Biochemist: The surface this antibody Fv covers is a patch of strands and loops, with a helix at its edge, on a bacterial DUF6429 domain-containing protein.

The target sequence, which may be one domain of the protein, is: MDKTNPEKAVKELTMLLMYLTRFNGRGHLGSDLDMSWKGYDFDIISELDEEDYIRQGSRRSKSVVITDEGMKLSRELLAKYNILDWK

The starting Fv is: VH: EVQLVESGGGLVQPGRSLRLSCTASGFPFGVFPMSWVRQAPGKGLEWVAEIEPEELGYHTEYAESVKGRFTISRDDSKSIVYLQMNSLRTEDTALYYCTRELFVYDEEKKTIYNWLGVWGKGTTVTVSS VL: DIQMTQSPSSVSASVGDRVTITCRASQSIYSHLNWYQQKPGKAPKLLIYAASKLESGVPSRFSGSGSGTDFTLTISSLQPEDFASYFCQQSDYDPLTFGGGTKVEME

Predicted complex (target, then binder):
Amino acid sequence: MDKTNPEKAVKELTMLLMYLTRFNGRGHLGSDLDMSWKGYDFDIISELDEEDYIRQGSRRSKSVVITDEGMKLSRELLAKYNILDWK
Amino acid sequence: EVQLVESGGGLVQPGRSLRLSCTASGFPFGVFPMSWVRQAPGKGLEWVAEIEPEELGYHTEYAESVKGRFTISRDDSKSIVYLQMNSLRTEDTALYYCTRELFVYDEEKKTIYNWLGVWGKGTTVTVSS
Amino acid sequence: DIQMTQSPSSVSASVGDRVTITCRASQSIYSHLNWYQQKPGKAPKLLIYAASKLESGVPSRFSGSGSGTDFTLTISSLQPEDFASYFCQQSDYDPLTFGGGTKVEME
């Protein structure tokens, strides 16, 4: 009888897509960052940012940083949705 | 040492074409956004075009003044950025710089700041009849 | 496009003077503003990013302030090597845009 709320599912699947398609970003001092495309629903991106799962930059930026908490959540979501992680 | 070396400038007549090249060395070229910025004699700086790395789909952007006439491209295997300039006009006369974009993540402000951090010496394009 | 209005276009000053350059954005760019120095015959060089953060190796006599639409670059005590042109540049929204520049010349 328990059904996943579609609104919640879209947000969770968005976080998962960002995780699964992430890439390594390099900053000025050579720091390694987990980064993803920003091109998802604005309200969802804003909520994930407010909850500290991702961090946005300028309006021109096409990517976001995935935080350690975002990485942890994404691994939990992999299990929830029965998805294998990369290697 | 990080270096950008532009070439391909010269004197051309209006309506003609020219291709600029920028050879990069001393850094992992393929992971950085690259841009062209120009400066007319005795004038300020004008950003012309940018190209993102492969991870960002090689997305390009252009200044309105050159859109439809100029094409930026890159060859990551050779560490080269190109600027194909078609239908040149006298107002395209400038020193053209190749630049590499840099960024930092600011933990306190929780945001990314970026700037044009590495510049070549430039190559001169003169468009005159 | 975000218009960057920089003033003054030039200033005559002497060594030891305090020099102030202003830059105004046509809309809020938060703190996404950079300052560059350009000496004759050379490429621009970054001085300040994020409105107020000094790049490595830049002397502390340079400072930046402001957020939103109004920004200031200050040279607290002008040195001989500071005679140059200065440009602000917004990095918040494409296309990247520069101020018109300020030439700092010896009086």

Structural biologist: All the structures and outcomes we discuss are computed predictions, and none is an experimental measurement. Numbering runs sequentially along each chain, without an antibody scheme. Binder residues carry VH or VL, and the others belong to the target. Each variant is compared with the parent sequence, meaning the best design so far.

Biochemist: What happens with VH Leu56→Tyr in CDR-H2 and VH Trp115→Gln in CDR-H3?

Structural biologist: The modelled interaction gets weaker. One loop gains an aromatic ring while the other trades one for a polar amide. Neither the starting design nor this variant has a reliable placement on the target, so contacts cannot explain the difference.

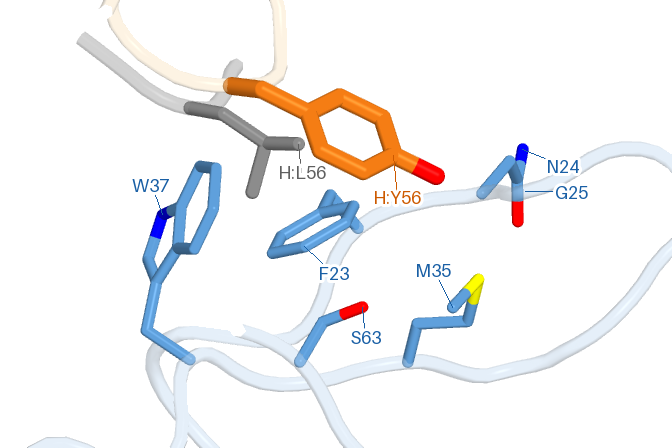
VH Leu56→Tyr near target Phe23, Met35 and Trp37, with the old side chain gray, the new one orange and target residues blue. Throughout, dashed lines are the polar contacts of just the one model drawn; the text goes by what most predictions agree on, which may be fewer bonds.

Biochemist: And VL Glu55→Asn in CDR-L2 with VL Asp94→Gln in CDR-L3?

Structural biologist: That pair also weakens the predicted interaction. Both mutations remove a negative charge, which might matter against a surface bearing several arginines, but the pose is too uncertain to tell.

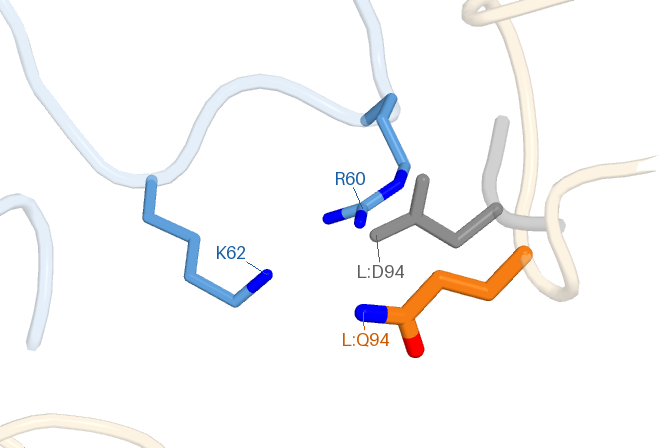
VL Asp94→Gln with target Arg60 and Lys62.

Biochemist: How about VL Gln27→Glu and VL His32→Thr, both in CDR-L1?

Structural biologist: Weaker in the model. The loop gains an acid and exchanges a ring for a short, branched side chain. Without a dependable pose, I cannot tie either to a contact.

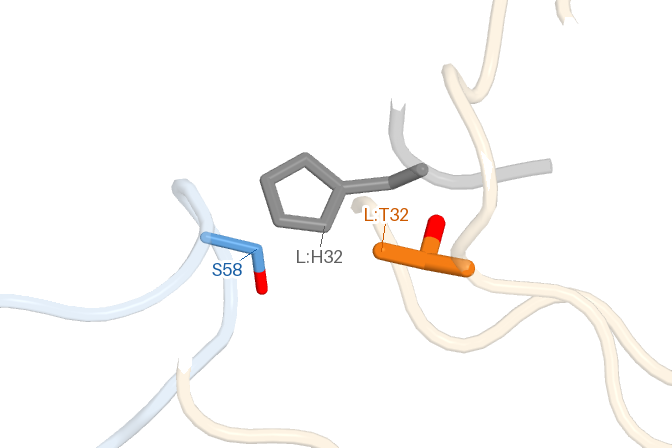
VL His32→Thr beside target Ser58.

Biochemist: What do VH Leu56→Pro and VH Trp115→Phe do?

Structural biologist: They lower the computed strength of the interaction. Proline restricts the backbone, and phenylalanine offers less surface than tryptophan. Either could be costly, though the binder's placement remains unresolved.

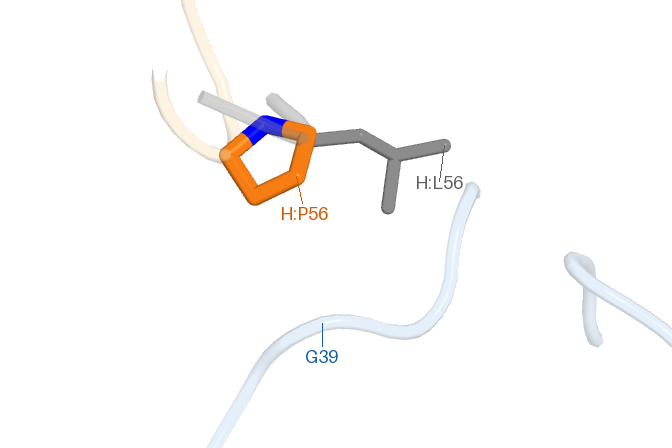
VH Leu56→Pro near target Gly39, with the old binder laid onto the new pose.

Biochemist: Suppose we take VH Glu55→Pro in CDR-H2 with VH Tyr105→Glu in CDR-H3.

Structural biologist: The modelled interaction comes out weaker. One loop loses an acid and some flexibility, while the other swaps an aromatic ring for an acid. There are no trustworthy contacts to interpret.

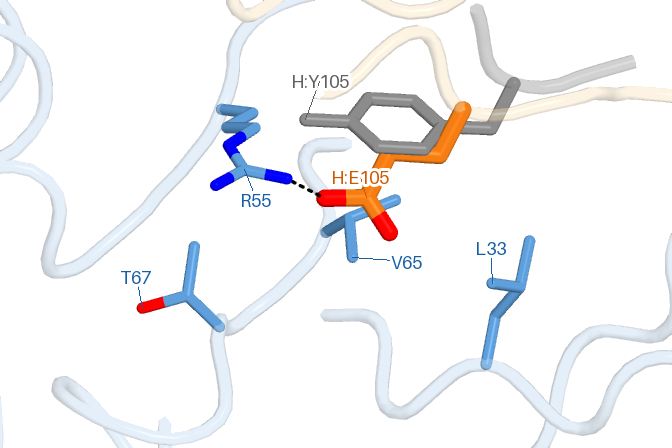
VH Tyr105→Glu with target Leu33, Arg55, Val65 and Thr67.

Biochemist: And VH Glu50→Tyr alone, in CDR-H2?

Structural biologist: Predicted binding weakens, so the starting design is still the parent sequence. This single mutation shows that glutamate suits the position better than tyrosine. Charge or size could be the reason, as the pose is still unsettled.

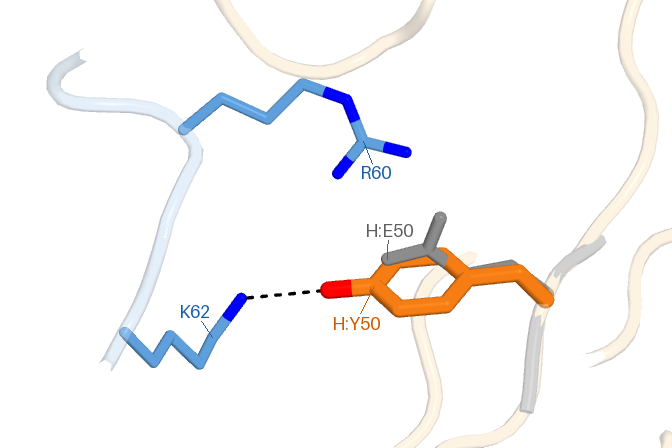
VH Glu50→Tyr near target Arg60 and Lys62.

Biochemist: What about VH Val31→Asp and VH Pro33→Lys in CDR-H1?

Structural biologist: The modelled interaction gets much stronger, and this becomes the parent sequence. The Fv now adopts a well-defined pose, with VH Asp31 forming a salt bridge to target Arg26, which valine could not do. VH Lys33 sits near Arg60, ordinarily an unfavorable pairing of positive charges. The salt bridge is an appealing explanation, but replacing proline may also free the loop, and the two effects are not separated.

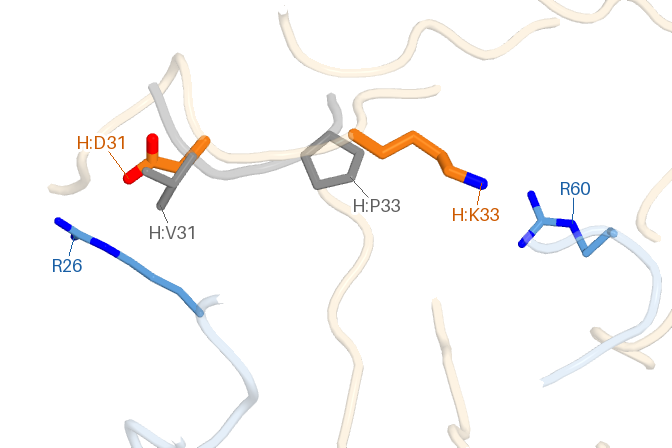
VH Val31→Asp and VH Pro33→Lys with target Arg26 and Arg60.

Biochemist: How does VH Glu101→Gln in CDR-H3 fare with VL Ser91→Tyr in CDR-L3?

Structural biologist: The predicted interaction is far weaker, and the pose becomes uncertain. In the parent sequence, VH Glu101 makes a salt bridge with Arg60, and VL Ser91 has a backbone hydrogen bond to Ser58. Glutamine removes the charge and tyrosine may crowd that target loop, so either could be responsible.

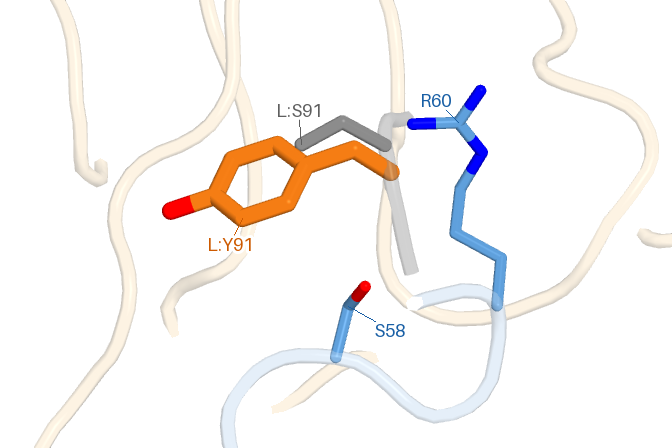
VL Ser91→Tyr near target Ser58 and Arg60, with the variant laid onto the earlier design's pose.

Biochemist: And VL Ser28→Asp in CDR-L1?

Structural biologist: The modelled interaction is essentially unchanged, and the parent sequence stays. Both residues make a backbone hydrogen bond to Arg59, which may explain why the side chain matters little. The aspartate adds no salt bridge. Elsewhere, VL Ser91 loses its bond to Ser58 and VL Asp92 its packing against Arg59, without an evident net cost.

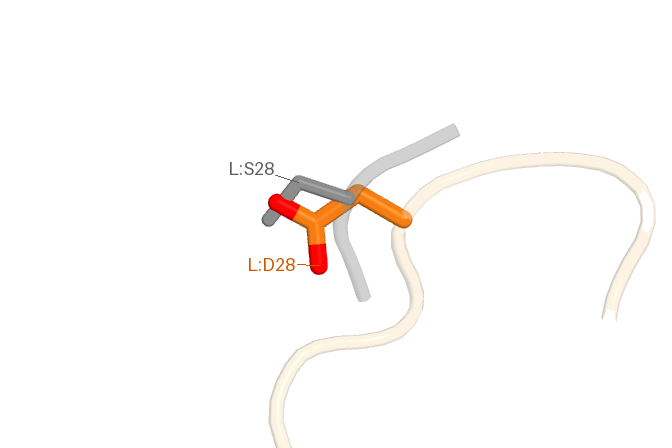
VL Ser28→Asp, with no target residue close enough to be drawn.

Biochemist: What comes of VH Glu52→Gln in CDR-H2 plus VL Gln27→Tyr in CDR-L1?

Structural biologist: A weaker computed interaction. VH Glu52 rests against Lys62, whereas glutamine only grazes it. VL Gln27 hydrogen-bonds to Arg59, and tyrosine replaces that bond with packing. Both changes plausibly reduce polar attraction to basic side chains, though their shares are unknown.

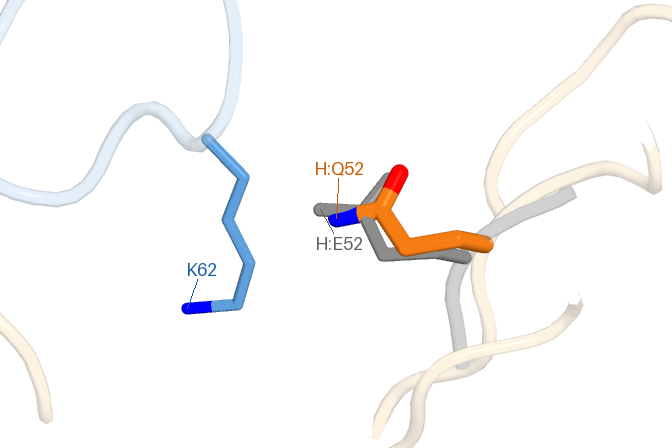
VH Glu52→Gln beside target Lys62.

Biochemist: Back in CDR-H1, what does VH Lys33→Tyr do?

Structural biologist: It weakens the modelled interaction. The like-charge pairing with Arg60 goes, but tyrosine makes only marginal contact with His28, and the surrounding interface shifts. VH Asp31 loses its Arg26 salt bridge and lies against Gly27, while VH Glu55 loses its packing with Phe23. A new salt bridge from VH Glu52 to Lys62 and packing between VH Tyr105 and Val65 apparently do not compensate. I infer that relieving a local repulsion can disturb more valuable contacts nearby.

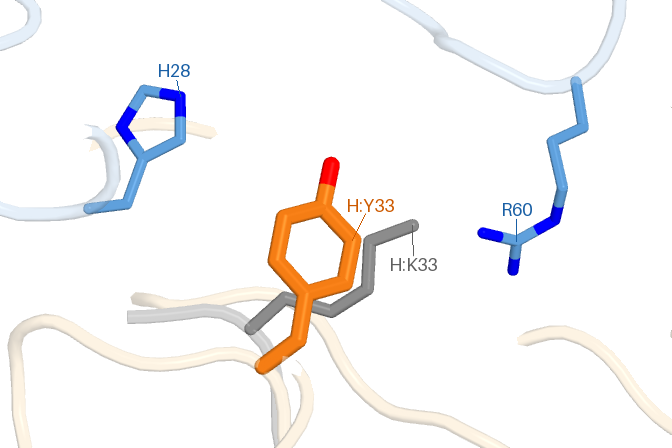
VH Lys33→Tyr with target His28 and Arg60.

Biochemist: How about VH His59→Glu in CDR-H2 and VL Asp92→Lys in CDR-L3?

Structural biologist: Predicted binding weakens sharply, leaving no reliable pose. VH His59 lies against Lys62 in the parent sequence. VL Asp92 holds Arg59 through a salt bridge, packing and hydrogen bonding, and its backbone pairs with those of Arg59 and Arg60. Reversing that charge is a likely cause, although the VH mutation may contribute.

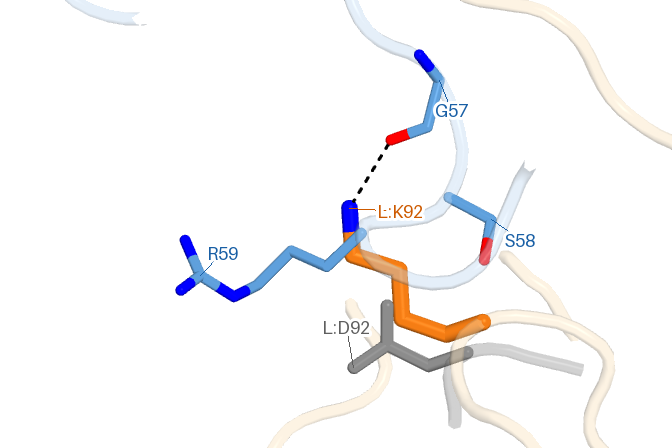
VL Asp92→Lys near target Gly57, Ser58 and Arg59.

Biochemist: And VH Asp31→His together with VH Glu101→Ile?

Structural biologist: Much weaker in the model, with the placement now in doubt. These mutations remove the acids that pair with Arg26 and Arg60, respectively. Neither histidine nor isoleucine can replace a carboxylate, which suggests that at least one of those salt bridges matters.

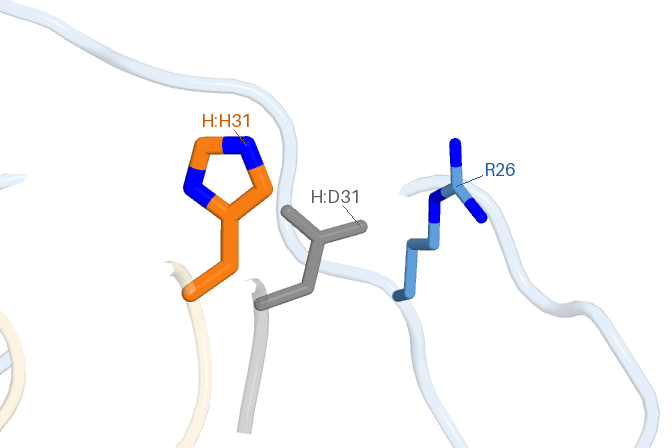
VH Asp31→His near target Arg26, with the variant laid onto the earlier design's pose.

Biochemist: What happens with VH Lys110→Leu in CDR-H3 and VL Glu55→Gln in CDR-L2?

Structural biologist: The computed interaction gets far weaker and the pose loses definition. VH Lys110 lies against Arg55 despite their like charges, while VL Glu55 touches His28 and hydrogen-bonds to it. Leucine removes a repulsion and glutamine can still hydrogen-bond, so the contacts do not readily explain such a large loss.

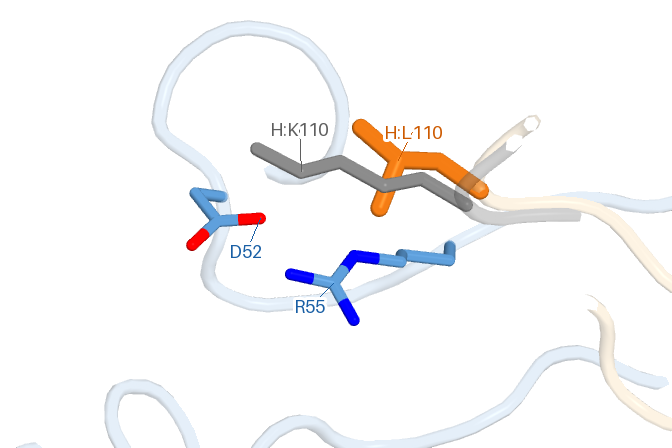
VH Lys110→Leu with target Asp52 and Arg55.

Biochemist: Consider VH Asn114→Asp in CDR-H3 with VL Asp92→Leu.

Structural biologist: That greatly weakens the modelled interaction, and the binder has no clear placement. VH Asn114 hydrogen-bonds to Arg60, where an acid might seem suitable, but leucine at VL 92 cannot keep the Arg59 salt bridge. Both variants replacing VL Asp92 fare badly, which points to that acid, though neither isolates it.

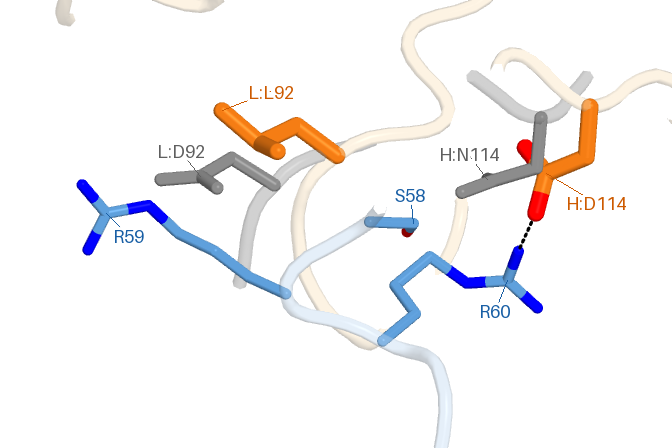
VL Asp92→Leu and VH Asn114→Asp with target Ser58, Arg59 and Arg60.

Biochemist: What about VL His32→Phe in CDR-L1?

Structural biologist: The predicted interaction gets stronger, and the mutation joins the parent sequence. Histidine contacts Ser58, while phenylalanine covers both Gly57 and Ser58. Glycine leaves its backbone exposed, which probably suits a broad, flat ring. Meanwhile, VH Ile112 gains a backbone-to-backbone hydrogen bond with Gln56, as VH Thr111 loses its bond to the Gln56 backbone and VH Asn114 its bond to Arg60.

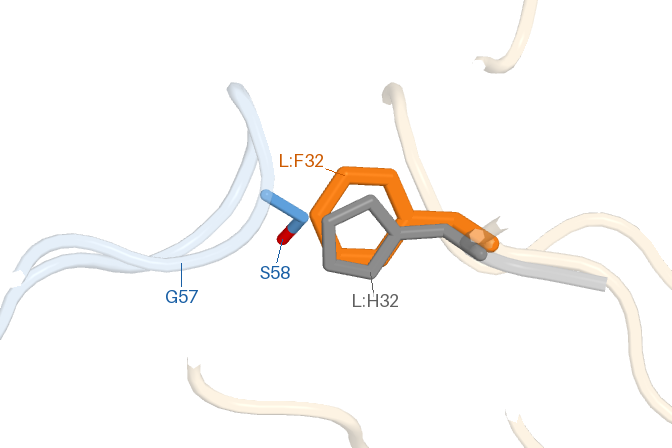
VL His32→Phe beside target Gly57 and Ser58.

Biochemist: And VH Pro53→Tyr in CDR-H2 with VH Tyr105→Ser in CDR-H3?

Structural biologist: Together they strengthen the modelled interaction, and both are carried forward. Proline has no consistent target contact, whereas VH Tyr53 rests against Phe23. VH Ser105 keeps the hydrogen bond to Arg55 but gives up the ring's packing. That may make room for neighbors, since Arg55 gains a salt bridge with VH Glu107 and packing with VH Ile112. VH Phe32 also meets Arg26, while packing is lost between VH Leu56 and Trp37, VH Phe103 and Gly25, and VH Lys110 and Arg55. Neither mutation can take sole credit.

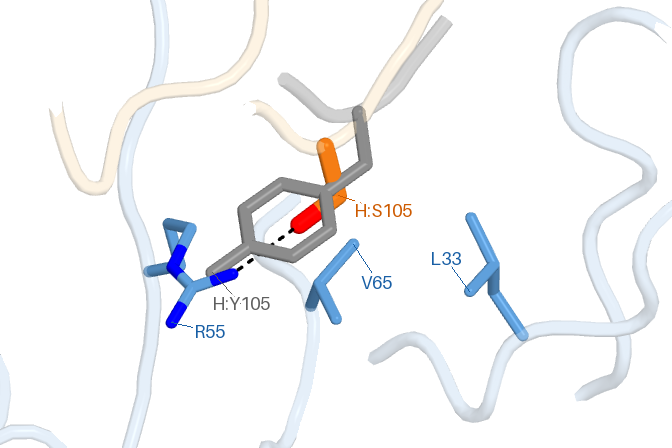
VH Tyr105→Ser with target Leu33, Arg55 and Val65.

Biochemist: What does VL Phe32→Val do?

Structural biologist: The computed interaction becomes much weaker, so phenylalanine stays. Valine loses Gly57 and scarcely reaches Ser58. The backbone bond from VH Ile112 to Gln56 and the packing of VL Glu55 against His28 also go, although VH Asn114 regains its bond to Arg60. Hydrophobicity alone seems insufficient here without the ring's reach and shape.

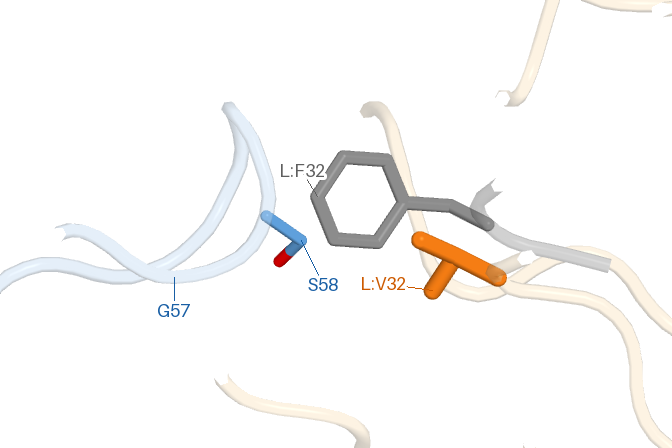
VL Phe32→Val beside target Gly57 and Ser58.

Biochemist: Which design is best overall?

Structural biologist: The one combining VH Val31→Asp, VH Pro33→Lys, VH Pro53→Tyr, VH Tyr105→Ser and VL His32→Phe. Its modelled interaction is far stronger than the starting design's, and its interface is confidently predicted.

Its sequence is: VH: EVQLVESGGGLVQPGRSLRLSCTASGFPFGDFKMSWVRQAPGKGLEWVAEIEYEELGYHTEYAESVKGRFTISRDDSKSIVYLQMNSLRTEDTALYYCTRELFVSDEEKKTIYNWLGVWGKGTTVTVSS VL: DIQMTQSPSSVSASVGDRVTITCRASQSIYSFLNWYQQKPGKAPKLLIYAASKLESGVPSRFSGSGSGTDFTLTISSLQPEDFASYFCQQSDYDPLTFGGGTKVEME

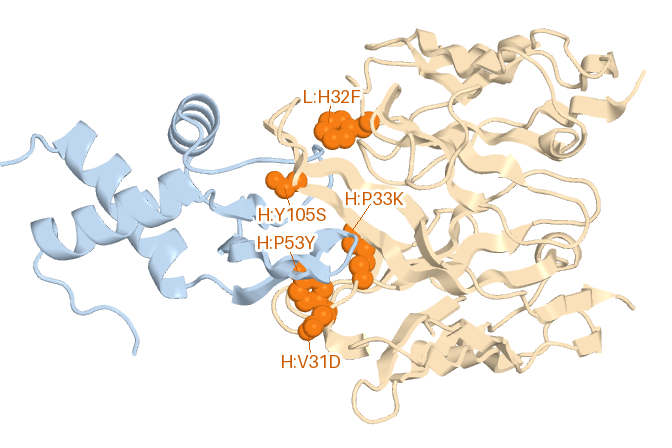
The whole final complex, with the target pale blue, the binder pale orange and side chains that differ from the start as orange spheres.

Biochemist: So what does this target want from a binder?

Structural biologist: The predictions favor acids facing its arginines: VH Asp31 for Arg26, VL Asp92 for Arg59, VH Glu107 for Arg55, and VH Glu50, VH Glu101 and VL Asp94 around Arg60. They also favor a flat aromatic ring at VL 32 over Gly57 and Ser58, and the combination of VH Tyr53 against Phe23 with small, polar VH Ser105 beside Arg55.

In CDR-H3, hydrophobic VH Phe103 meets Leu33 and Met35, and VH Ile112 meets Val64 and Val65. Both also make backbone hydrogen bonds with the target, though no variant tests either.

The predictions argue against shrinking VL Phe32 to valine and, mostly from paired mutations, against neutralizing or reversing the salt-bridging acids. They also discourage removing a lysine merely because an arginine is near, since the variants replacing VH Lys33 or VH Lys110 both lose ground, and the latter lysine pairs with target Asp52 in the final model. Added negative charge appears most useful where it has a specific partner.